Designing a minibinder against a Streptomyces nitrosporeus N-acetyltransferase

A phenylalanine on one helix of this N-acetyltransferase is the most distinctive residue of the site, with several side chains of the starting binder gathered around its ring. The binder lays its first helix against that target helix and pairs its third strand with a neighbouring target strand.

Target sequence: MPDTGAGGPAVRHRPGCPSHHPMNVLRYLTSNDAPAIRHVYSGAASTFLGRSAMTTQEAGDYVMRVREWATADPVEQYVLGVDIAGDLVGVVKLGHRPNGHGRVSYALREDCWGQGHATRAVRELVAFAFATRRP

Starting binder: MEDLKVEIRRVKGIHFLIIKYRYDEELEKLVLKYVDAFADFMDKNGLPFDIILFFRSDPEEFDKKAEEEFREFLREAEE

Modelled complex:
């Protein structure tokens, strides 16, 4: 099993979290991302939401809803995937209000916490937020 | 215009970086530097964080809207 222990809390034989540190990590979600979304929302993130782990259908519905939001006019919410070396390890959310302010939040797969991925994702999302502002 | 206000608040263990500014290309670059430094520090130390950006050109409403968004977060974070 690959060891994902760089920079995080004590690794407990958690496979699969990439340790590669690319500069750009955000992308739009696709319908193929539902299993990864389910994984993001099956641990500590589902506890914070006060719900049971996300089902396969709920993850599919989530991805469909996020993609529909991206086509709204105006777009009020963006949810972008955090992709590290081909693995979707989380999402970032930009709530874009009509009155010209925004809130940035994120959710990462628990085995990916503490490795700088949140930093890279949030930095890129804020740059994205500036680029999507209408002058 | 040079209204750039940066505030850090801690509520229920979450650290918020709040940036209020009137749009300006030079201030945008500075805002990105604040975001990068804050997120890097919080992430490296395992501290949960959130970020609130105000990038409207109407400065008289900045403080009022920041307080409304923060109160909304507190209601959603719920007790």
């Amino acid at each position: 099993m690959p060891d994902t222990g760089a920079g995080g809390p004590a690794v407990r034989h958690r496979p699969g979290c990439p340790s590669h540190h690319p500069m750009n990590v955000l992308r739009y979600l696709t319908s193929n991302d539902a299993p990864a979304i389910r994984h993001v929302y099956s641990g500590a993130a589902s506890t914070f939401l006060g719900r049971s782990a996300m089902t396969t259908q709920e993850a599919g519905d989530y991805v469909m809803r996020v993609r529909e939001w991206a086509t709204a006019d105006p777009v009020e919410q963006y949810v972008l995937g955090v992709d590290i070396a081909g693995d979707l390890v989380g999402v970032v959310k930009l709530g874009h209000r009509p009155n010209g302010h925004g809130r940035v939040s994120y959710a990462l797969r628990e085995d990916c916490w503490g490795q700088g991925h949140a930093t890279r994702a949030v930095r890129e999302l804020v740059a994205f937020a500036f680029a999507t502002r209408r002058p | 215009m040079e209204d750039l206000k940066v505030e850090i608040r801690r509520v229920k263990g979450i650290h918020f970086l709040i940036i209020k500014y009137r749009y300006d290309e030079e201030l945008e670059k500075l805002v990105l530097k604040y975001v990068d430094a804050f997120a890097d520090f919080m992430d490296k130390n395992g501290l949960p964080f959130d970020i609130i950006l105000f990038f409207r050109s109407d400065p008289e409403e900045f403080d009022k809207k920041a307080e409304e968004e923060f109160r909304e977060f507190l209601r959603e974070a719920e007790e």

All structures and binding outcomes here are computed, not measured. Each trial mutates the template, meaning the best binder so far. The binder has 79 residues, so higher numbers always belong to the target, and lower ones are the binder's unless stated otherwise.

Trial 1 is L32V+I51S+E72G. Leu32, in the first helix, rests on Val126, Ala127 and Phe130. Ile51 pairs its backbone with Val104, and Glu72 has no steady target contact. The variant underperforms in silico and cannot be placed reliably. Trimming two hydrophobic side chains may loosen packing, while glycine may weaken the second helix.

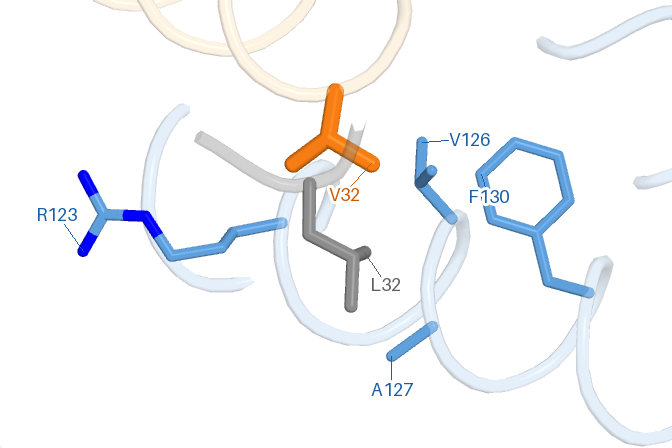
L32V beside Val126, Ala127 and Phe130, with the old side chain gray, the new one orange and target residues blue. Only one of the repeated predictions is pictured each time, with dashes for its possible hydrogen bonds; a bond that most other predictions lack is treated as absent in the text.

Trial 2, L32K+F55Q+E72A, revisits two of those positions and adds Phe55, a third-strand residue that pairs with Gly100 and touches His101, Phe130 and Arg133. Predicted binding is reduced, with no dependable pose. Lysine probably suits the nonpolar patch under Leu32 poorly, though its effect is not isolated.

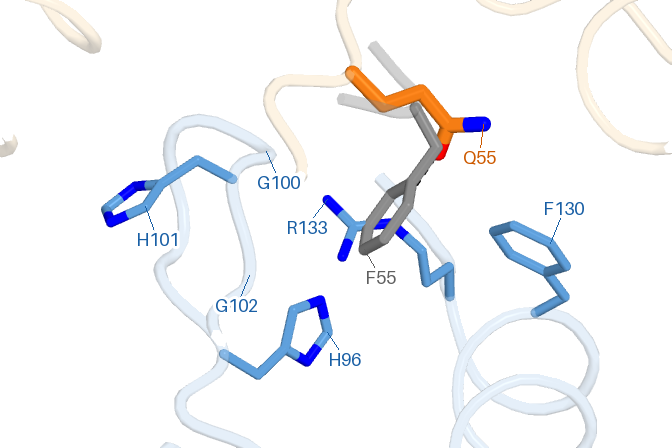
F55Q near Gly100, His101, Phe130 and Arg133.

In trial 3, E28D+I52F+L53H, the original Glu28 leans on Phe130, Ile52 grazes Gly102 and Arg103, and Leu53 pairs with Gly102 while touching Val126. The variant ranks lower. Its placement is uncertain, so a mismatch between polar histidine and Val126 is only a guess.

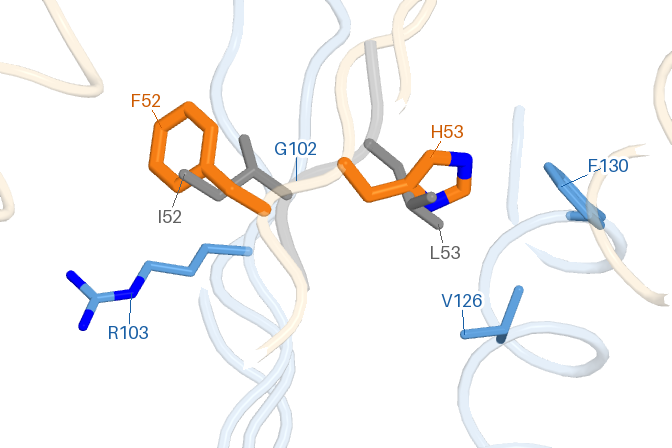
L53H and I52F overlaid on the template's pose, with Gly102, Arg103, Val126 and Phe130.

Trial 4 tests D43N+F49W+K65I. Asp43 hydrogen-bonds to Gly116 and Thr119 at the start of the target helix, Phe49 sits against Tyr106, Ala118 and Val122, and Lys65 touches Asn99. Predicted binding is essentially unchanged. In a shifted pose, Asn43 bonds only to Thr119, Trp49 adds a hydrogen bond to Tyr106, and Ile65 also reaches His101. Gains and losses may cancel, and the starting design remains the template.

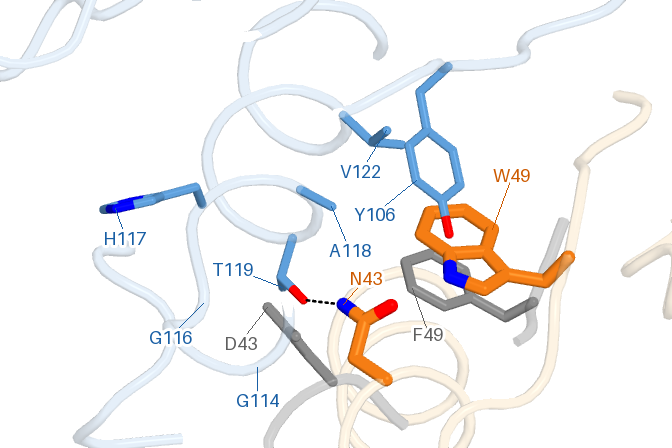
D43N and F49W with Tyr106, Gly116, Thr119 and Val122.

Trial 5 is D36S+P48K+F55N. Asp36, in the first helix, forms a salt bridge with Arg123, loop residue Pro48 brushes Tyr106, and Phe55 lies against His101, Phe130 and Arg133. Predicted affinity rises sharply, and this becomes the template. Lys48 now meets the target's Phe48 and Asp43 shifts its contacts toward Gly114 and Gln115, yet Ser36 and Asn55 hardly touch the target. Removing the bulky ring may let the binder settle better, but the contacts do not readily explain so large a gain.

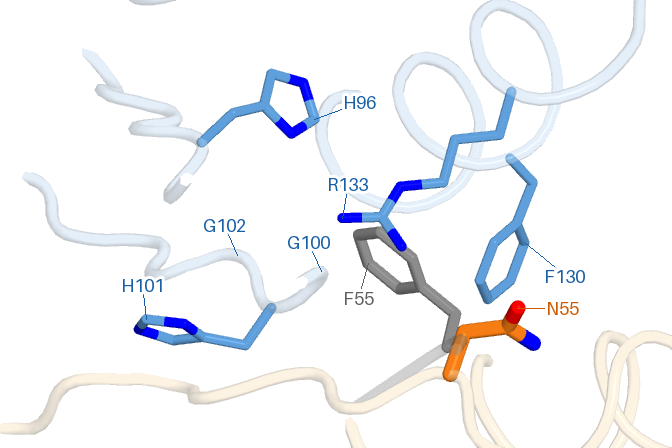
F55N beside Gly100, His101, Phe130 and Arg133.

Trial 6, V31I+D43E+D50E, adds one carbon to each of three side chains. Val31 touches Phe130, Asp43 bonds to the backbone from Gly114 to Gly116, and Asp50 forms a salt bridge with Arg103. The variant outperforms the template in silico, and all three mutations carry forward. Ile31 and Glu50 keep their partners, while Glu43 bonds to the backbone from Gly116 to Thr119 and to the Thr119 side chain. A helix's first turn has free NH groups that welcome a carboxylate, which may help. So may the new packing of Tyr23 on Phe130 and Ile51 on Val122.

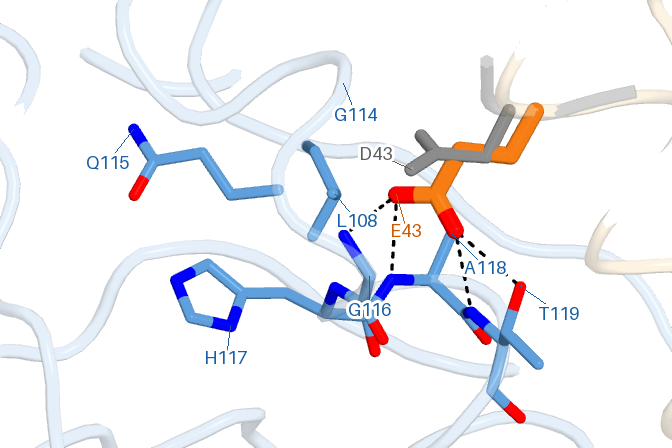
D43E beside the target stretch from Gly114 to Thr119.

Trial 7 makes Y23F+L32K+F73L. Loop residue Tyr23 touches Phe130, Leu32 spans Arg123, Val126, Ala127 and Phe130, and Phe73 in the second helix rests on Arg103. The result is a predicted loss. Leu73 keeps its partner, but Phe23 moves to Arg133 and Lys32 gives up Arg123 and Val126. Poorer coverage of the hydrophobic helix face is a likely cause.

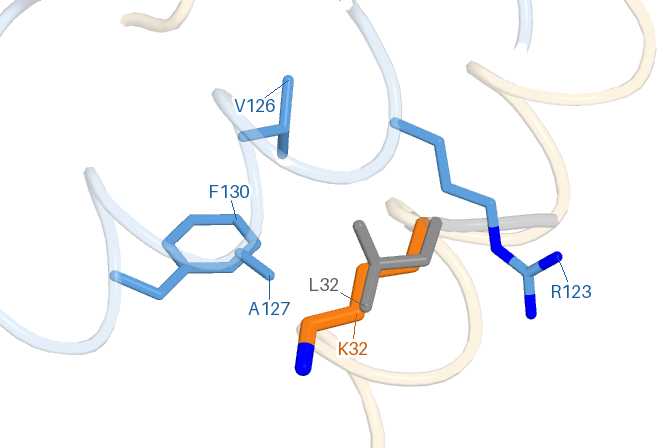
L32K facing Arg123, Val126, Ala127 and Phe130.

Trial 8, E43D+F54Y+N55E, alters the helix-capping Glu43, Phe54 against His101, and Asn55, which in this template pairs with Gly100. It ranks about level and is not kept. Asp43 returns to the Gly114 loop, Tyr54 stays on His101, and Glu55 forms a salt bridge with Arg133. Either both acids serve at position 43, or the other mutations offset a cost.

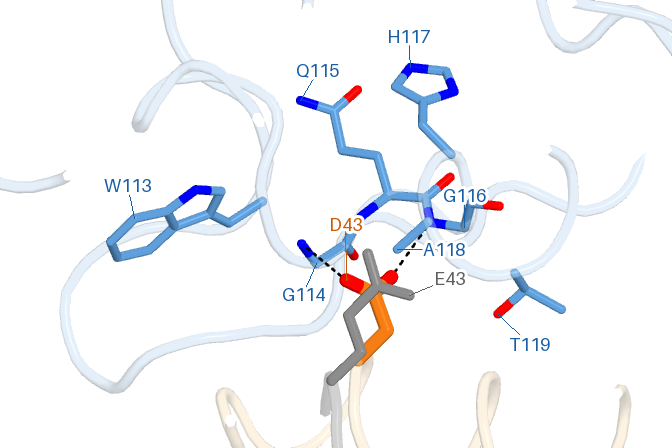
E43D with target residues Trp113 to Thr119.

Trial 9 is L32N+D40A+F49L. Leu32 covers the patch around Val126, the Asp40 backbone bonds to Thr119, and Phe49 contacts Tyr106 and Val122. Predicted affinity falls steeply. Asn32 and Ala40 only skim the target, and Leu49 no longer reaches Val122, suggesting that two hydrophobic anchors weaken together.

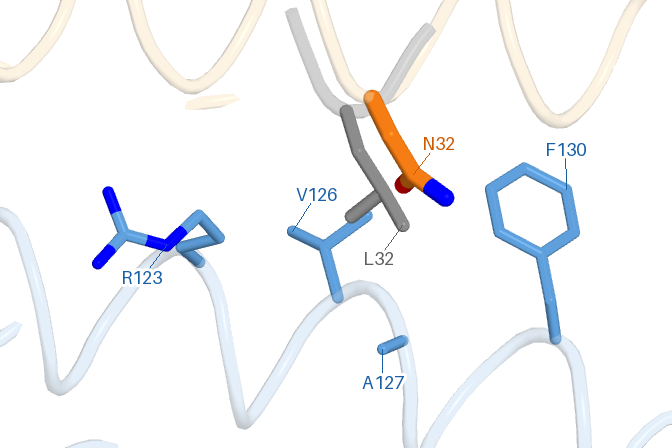
L32N opposite Arg123, Val126, Ala127 and Phe130.

Trial 10 combines A39S+E43D+E50M. Ala39 sits against Thr119 and bonds to it through its backbone, Glu43 caps the target helix, and Glu50 pairs with the charge of Arg103. The variant ranks far lower. Ser39 scarcely meets Thr119, Asp43 moves toward Gly114, and Met50 touches Arg103 without a salt bridge. Since trial 8 tolerates E43D, the other two mutations are the stronger suspects.

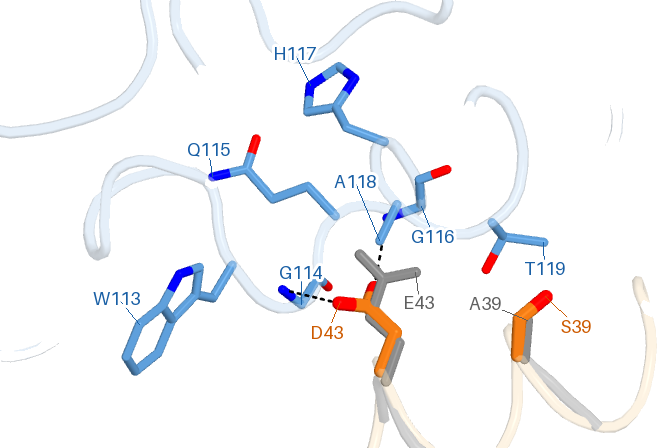
E43D and A39S near Gly114, Gly116, Ala118 and Thr119.

In trial 11, F16M+Y21F+I52R, the second strand's Phe16 grazes Arg103 and its Tyr21 touches Phe130, while Ile52 lies against Arg103. Predicted binding is about unchanged, so the template stays. Met16 has no steady contact, and Phe21 still meets Phe130, suggesting the hydroxyl is dispensable. Arg52 gains a hydrogen bond to His101, perhaps offset by repulsion from Arg103.

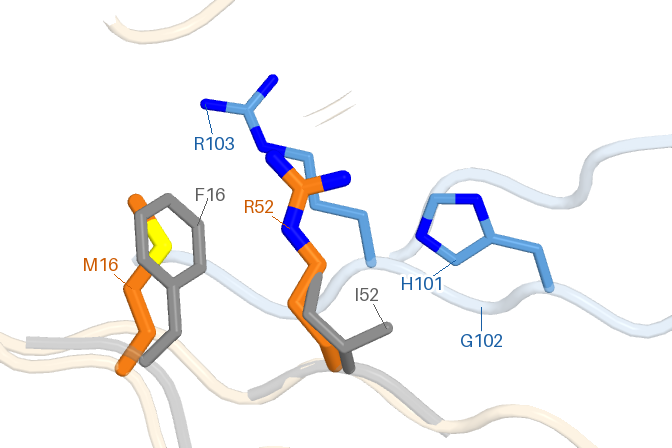
I52R and F16M with His101, Gly102 and Arg103.

Trial 12 tries A39Y+F49Y+E69Q, replacing Ala39 against Thr119, Phe49 against Tyr106 and Val122, and the second helix's Glu69 against His101. There is a large predicted loss, and no convincing pose emerges. Tyrosine may simply be too big for the space alanine occupies, though the other mutations could contribute.

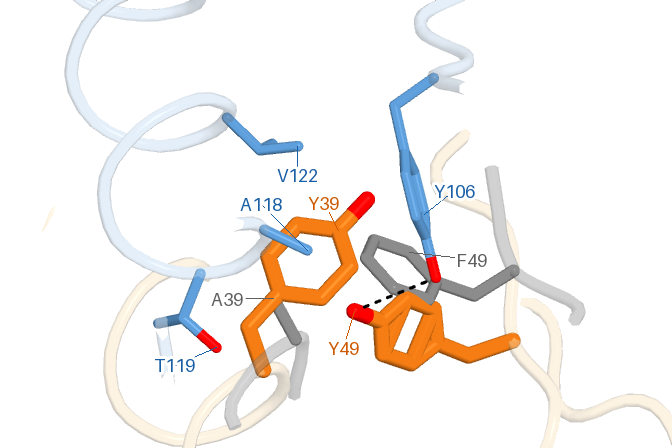
A39Y and F49Y among Tyr106, Ala118, Thr119 and Val122.

Trial 13 is V35A+E50L+I52L. Val35 contacts Val126 from the first helix, while Glu50 and Ile52 both engage Arg103. The variant badly underperforms in silico and has no reliable placement. Losing both the salt bridge and some helix packing is a plausible explanation.

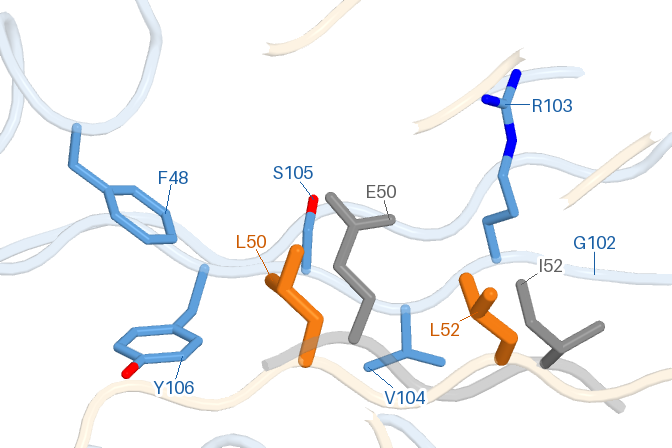
E50L and I52L along the target strand from Gly102 to Tyr106.

Trial 14, F16L+E50Y+N55Y, changes Phe16 at the edge of Arg103, Glu50 in the salt bridge, and Asn55 opposite Gly100. Predicted binding is greatly reduced. Leu16 makes no steady contact, and Tyr50 keeps only Ser105. Tyr55 spreads over His96, Gly100 to Gly102 and Arg133, but that added contact apparently cannot replace the charge pair with Arg103.

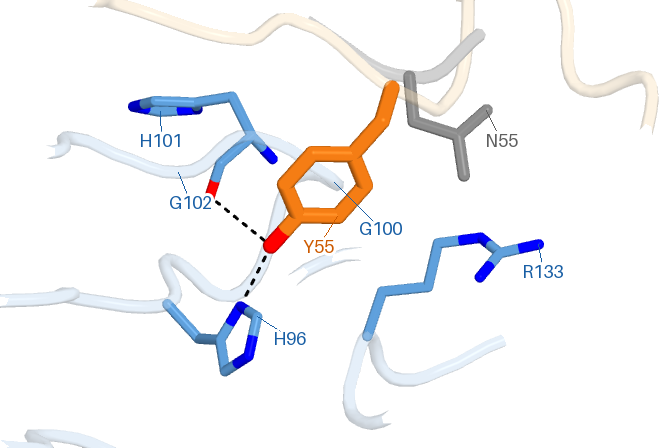
N55Y with His96, Gly100, His101, Gly102 and Arg133.

Trial 15 makes Y21R+E43M+N55Y, where Tyr21 touches Phe130, Glu43 caps the target helix and Asn55 pairs with Gly100. This ranks far below the template. Tyr55 again makes broad contact, but Arg21 leaves Phe130, and Met43 rests on Tyr106 and Ala118 without hydrogen bonds. The missing cap and ring contact probably both matter.

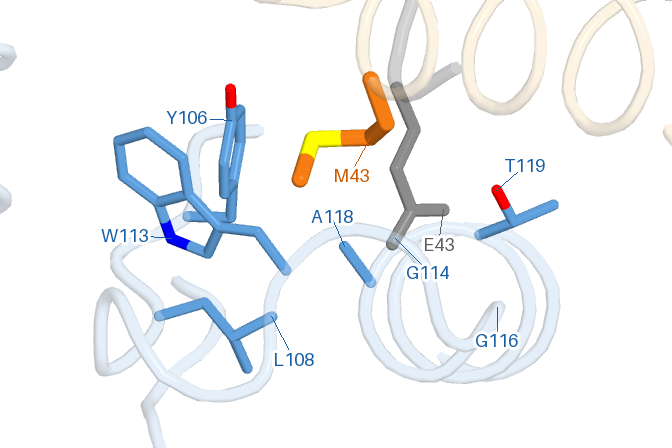
E43M near Tyr106, Gly116, Ala118 and Thr119.

Trial 16 is A39R+L47D+F49H. Ala39 meets Thr119, loop residue Leu47 brushes the target's Phe48 and Tyr106, and Phe49 contacts Tyr106 and Val122. Predicted affinity falls a long way, leaving no trustworthy pose. Crowding at position 39 and added polarity near Tyr106 are both possible causes.

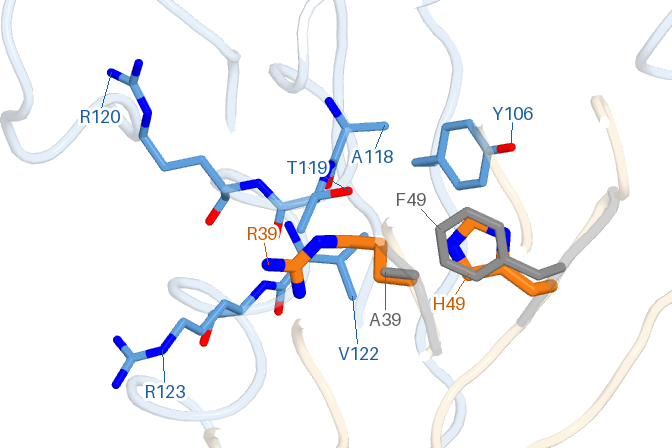
F49H and A39R overlaid on the template's pose, with Tyr106, Thr119, Val122 and Arg123.

Trial 17, F49I+L53Y+N55Y, stays within the third strand. Phe49 touches Tyr106 and Val122, Leu53 touches Val126, and Asn55 pairs with Gly100. The variant ranks lower. Ile49 keeps Tyr106 but loses Val122, Tyr53 trades Val126 for neighbours including Leu94, Ala129 and Phe130, and Tyr55 rests on Gly100. Val35 also loses Val126, so weaker packing on the two target valines may be responsible.

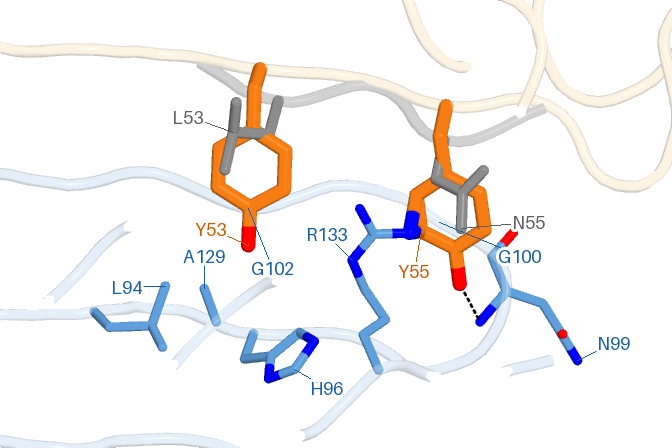
L53Y and N55Y near Leu94, Gly100, Gly102 and Ala129.

Trial 18 tests S36D+F54Y+E69F. In the template, Ser36 hydrogen-bonds to Arg123, while Phe54 and Glu69 touch His101. Predicted affinity holds roughly steady, and the mutations are not kept. Asp36 lies against Arg123, Tyr54 retains His101, and Phe69 reaches Arg97 and Arg103. Restoring aspartate without an evident cost hints that D36S is not the main source of the gain in trial 5.

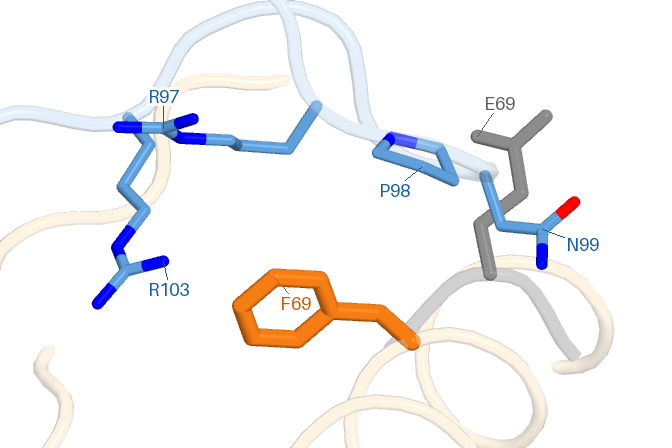
E69F beside Arg97 and Arg103, with the template overlaid on the new pose.

Trial 19 is Y21W+I31K+L32R, replacing three residues that all touch Phe130. The predicted loss is large. Trp21 has no steady contact, and Lys31 and Arg32 barely reach the target helix. Charged side chains again seem ill suited to this hydrophobic face.

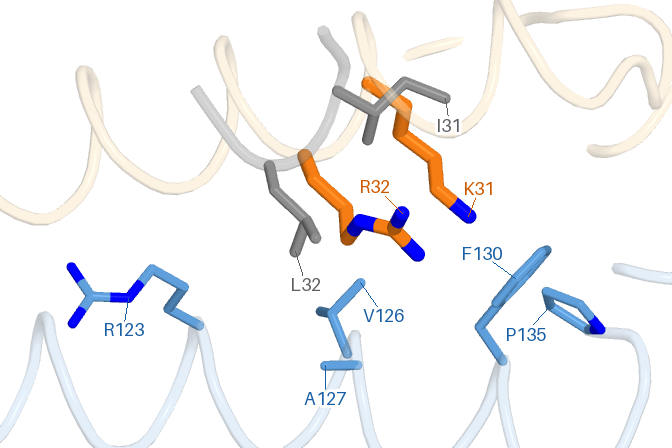
L32R and I31K facing Arg123, Val126, Ala127 and Phe130.

The best design overall is the template from trial 6, which carries V31I+D36S+D43E+P48K+D50E+F55N. It ranks far above the start in silico, and its interface is predicted with confidence.

Final binder: MEDLKVEIRRVKGIHFLIIKYRYDEELEKLILKYVSAFADFMEKNGLKFEIILFNRSDPEEFDKKAEEEFREFLREAEE

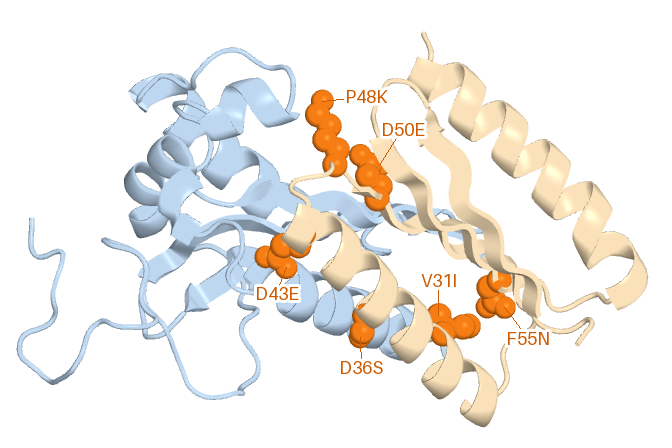
The final complex, with the target pale blue, the binder pale orange and side chains that differ from the start as orange spheres.

Every trial changes several residues, so preferences at single positions remain inferences. The predictions favor a hydrophobic cover for Val126 and Phe130, built from Ile31, Leu32, Val35 and Leu53, along with Tyr23 and a tyrosine or phenylalanine at 21. They also favor a large, mostly nonpolar ring at 49 that reaches both Tyr106 and Val122, and a small alanine at 39 against Thr119. The preferred polar anchors are an acid at 43 near the start of the target helix, an acid at 50 facing Arg103, and backbone pairing of positions 51, 53 and 55 with Val104, Gly102 and Gly100.

Lys48 and Asn55 arrive together in the largest predicted gain and are worth keeping, while 36, 54 and 69 appear more tolerant. The predictions argue against charged, polar or smaller residues at 32, bulk at 39, and losing either acid, even when a large ring adds contacts elsewhere.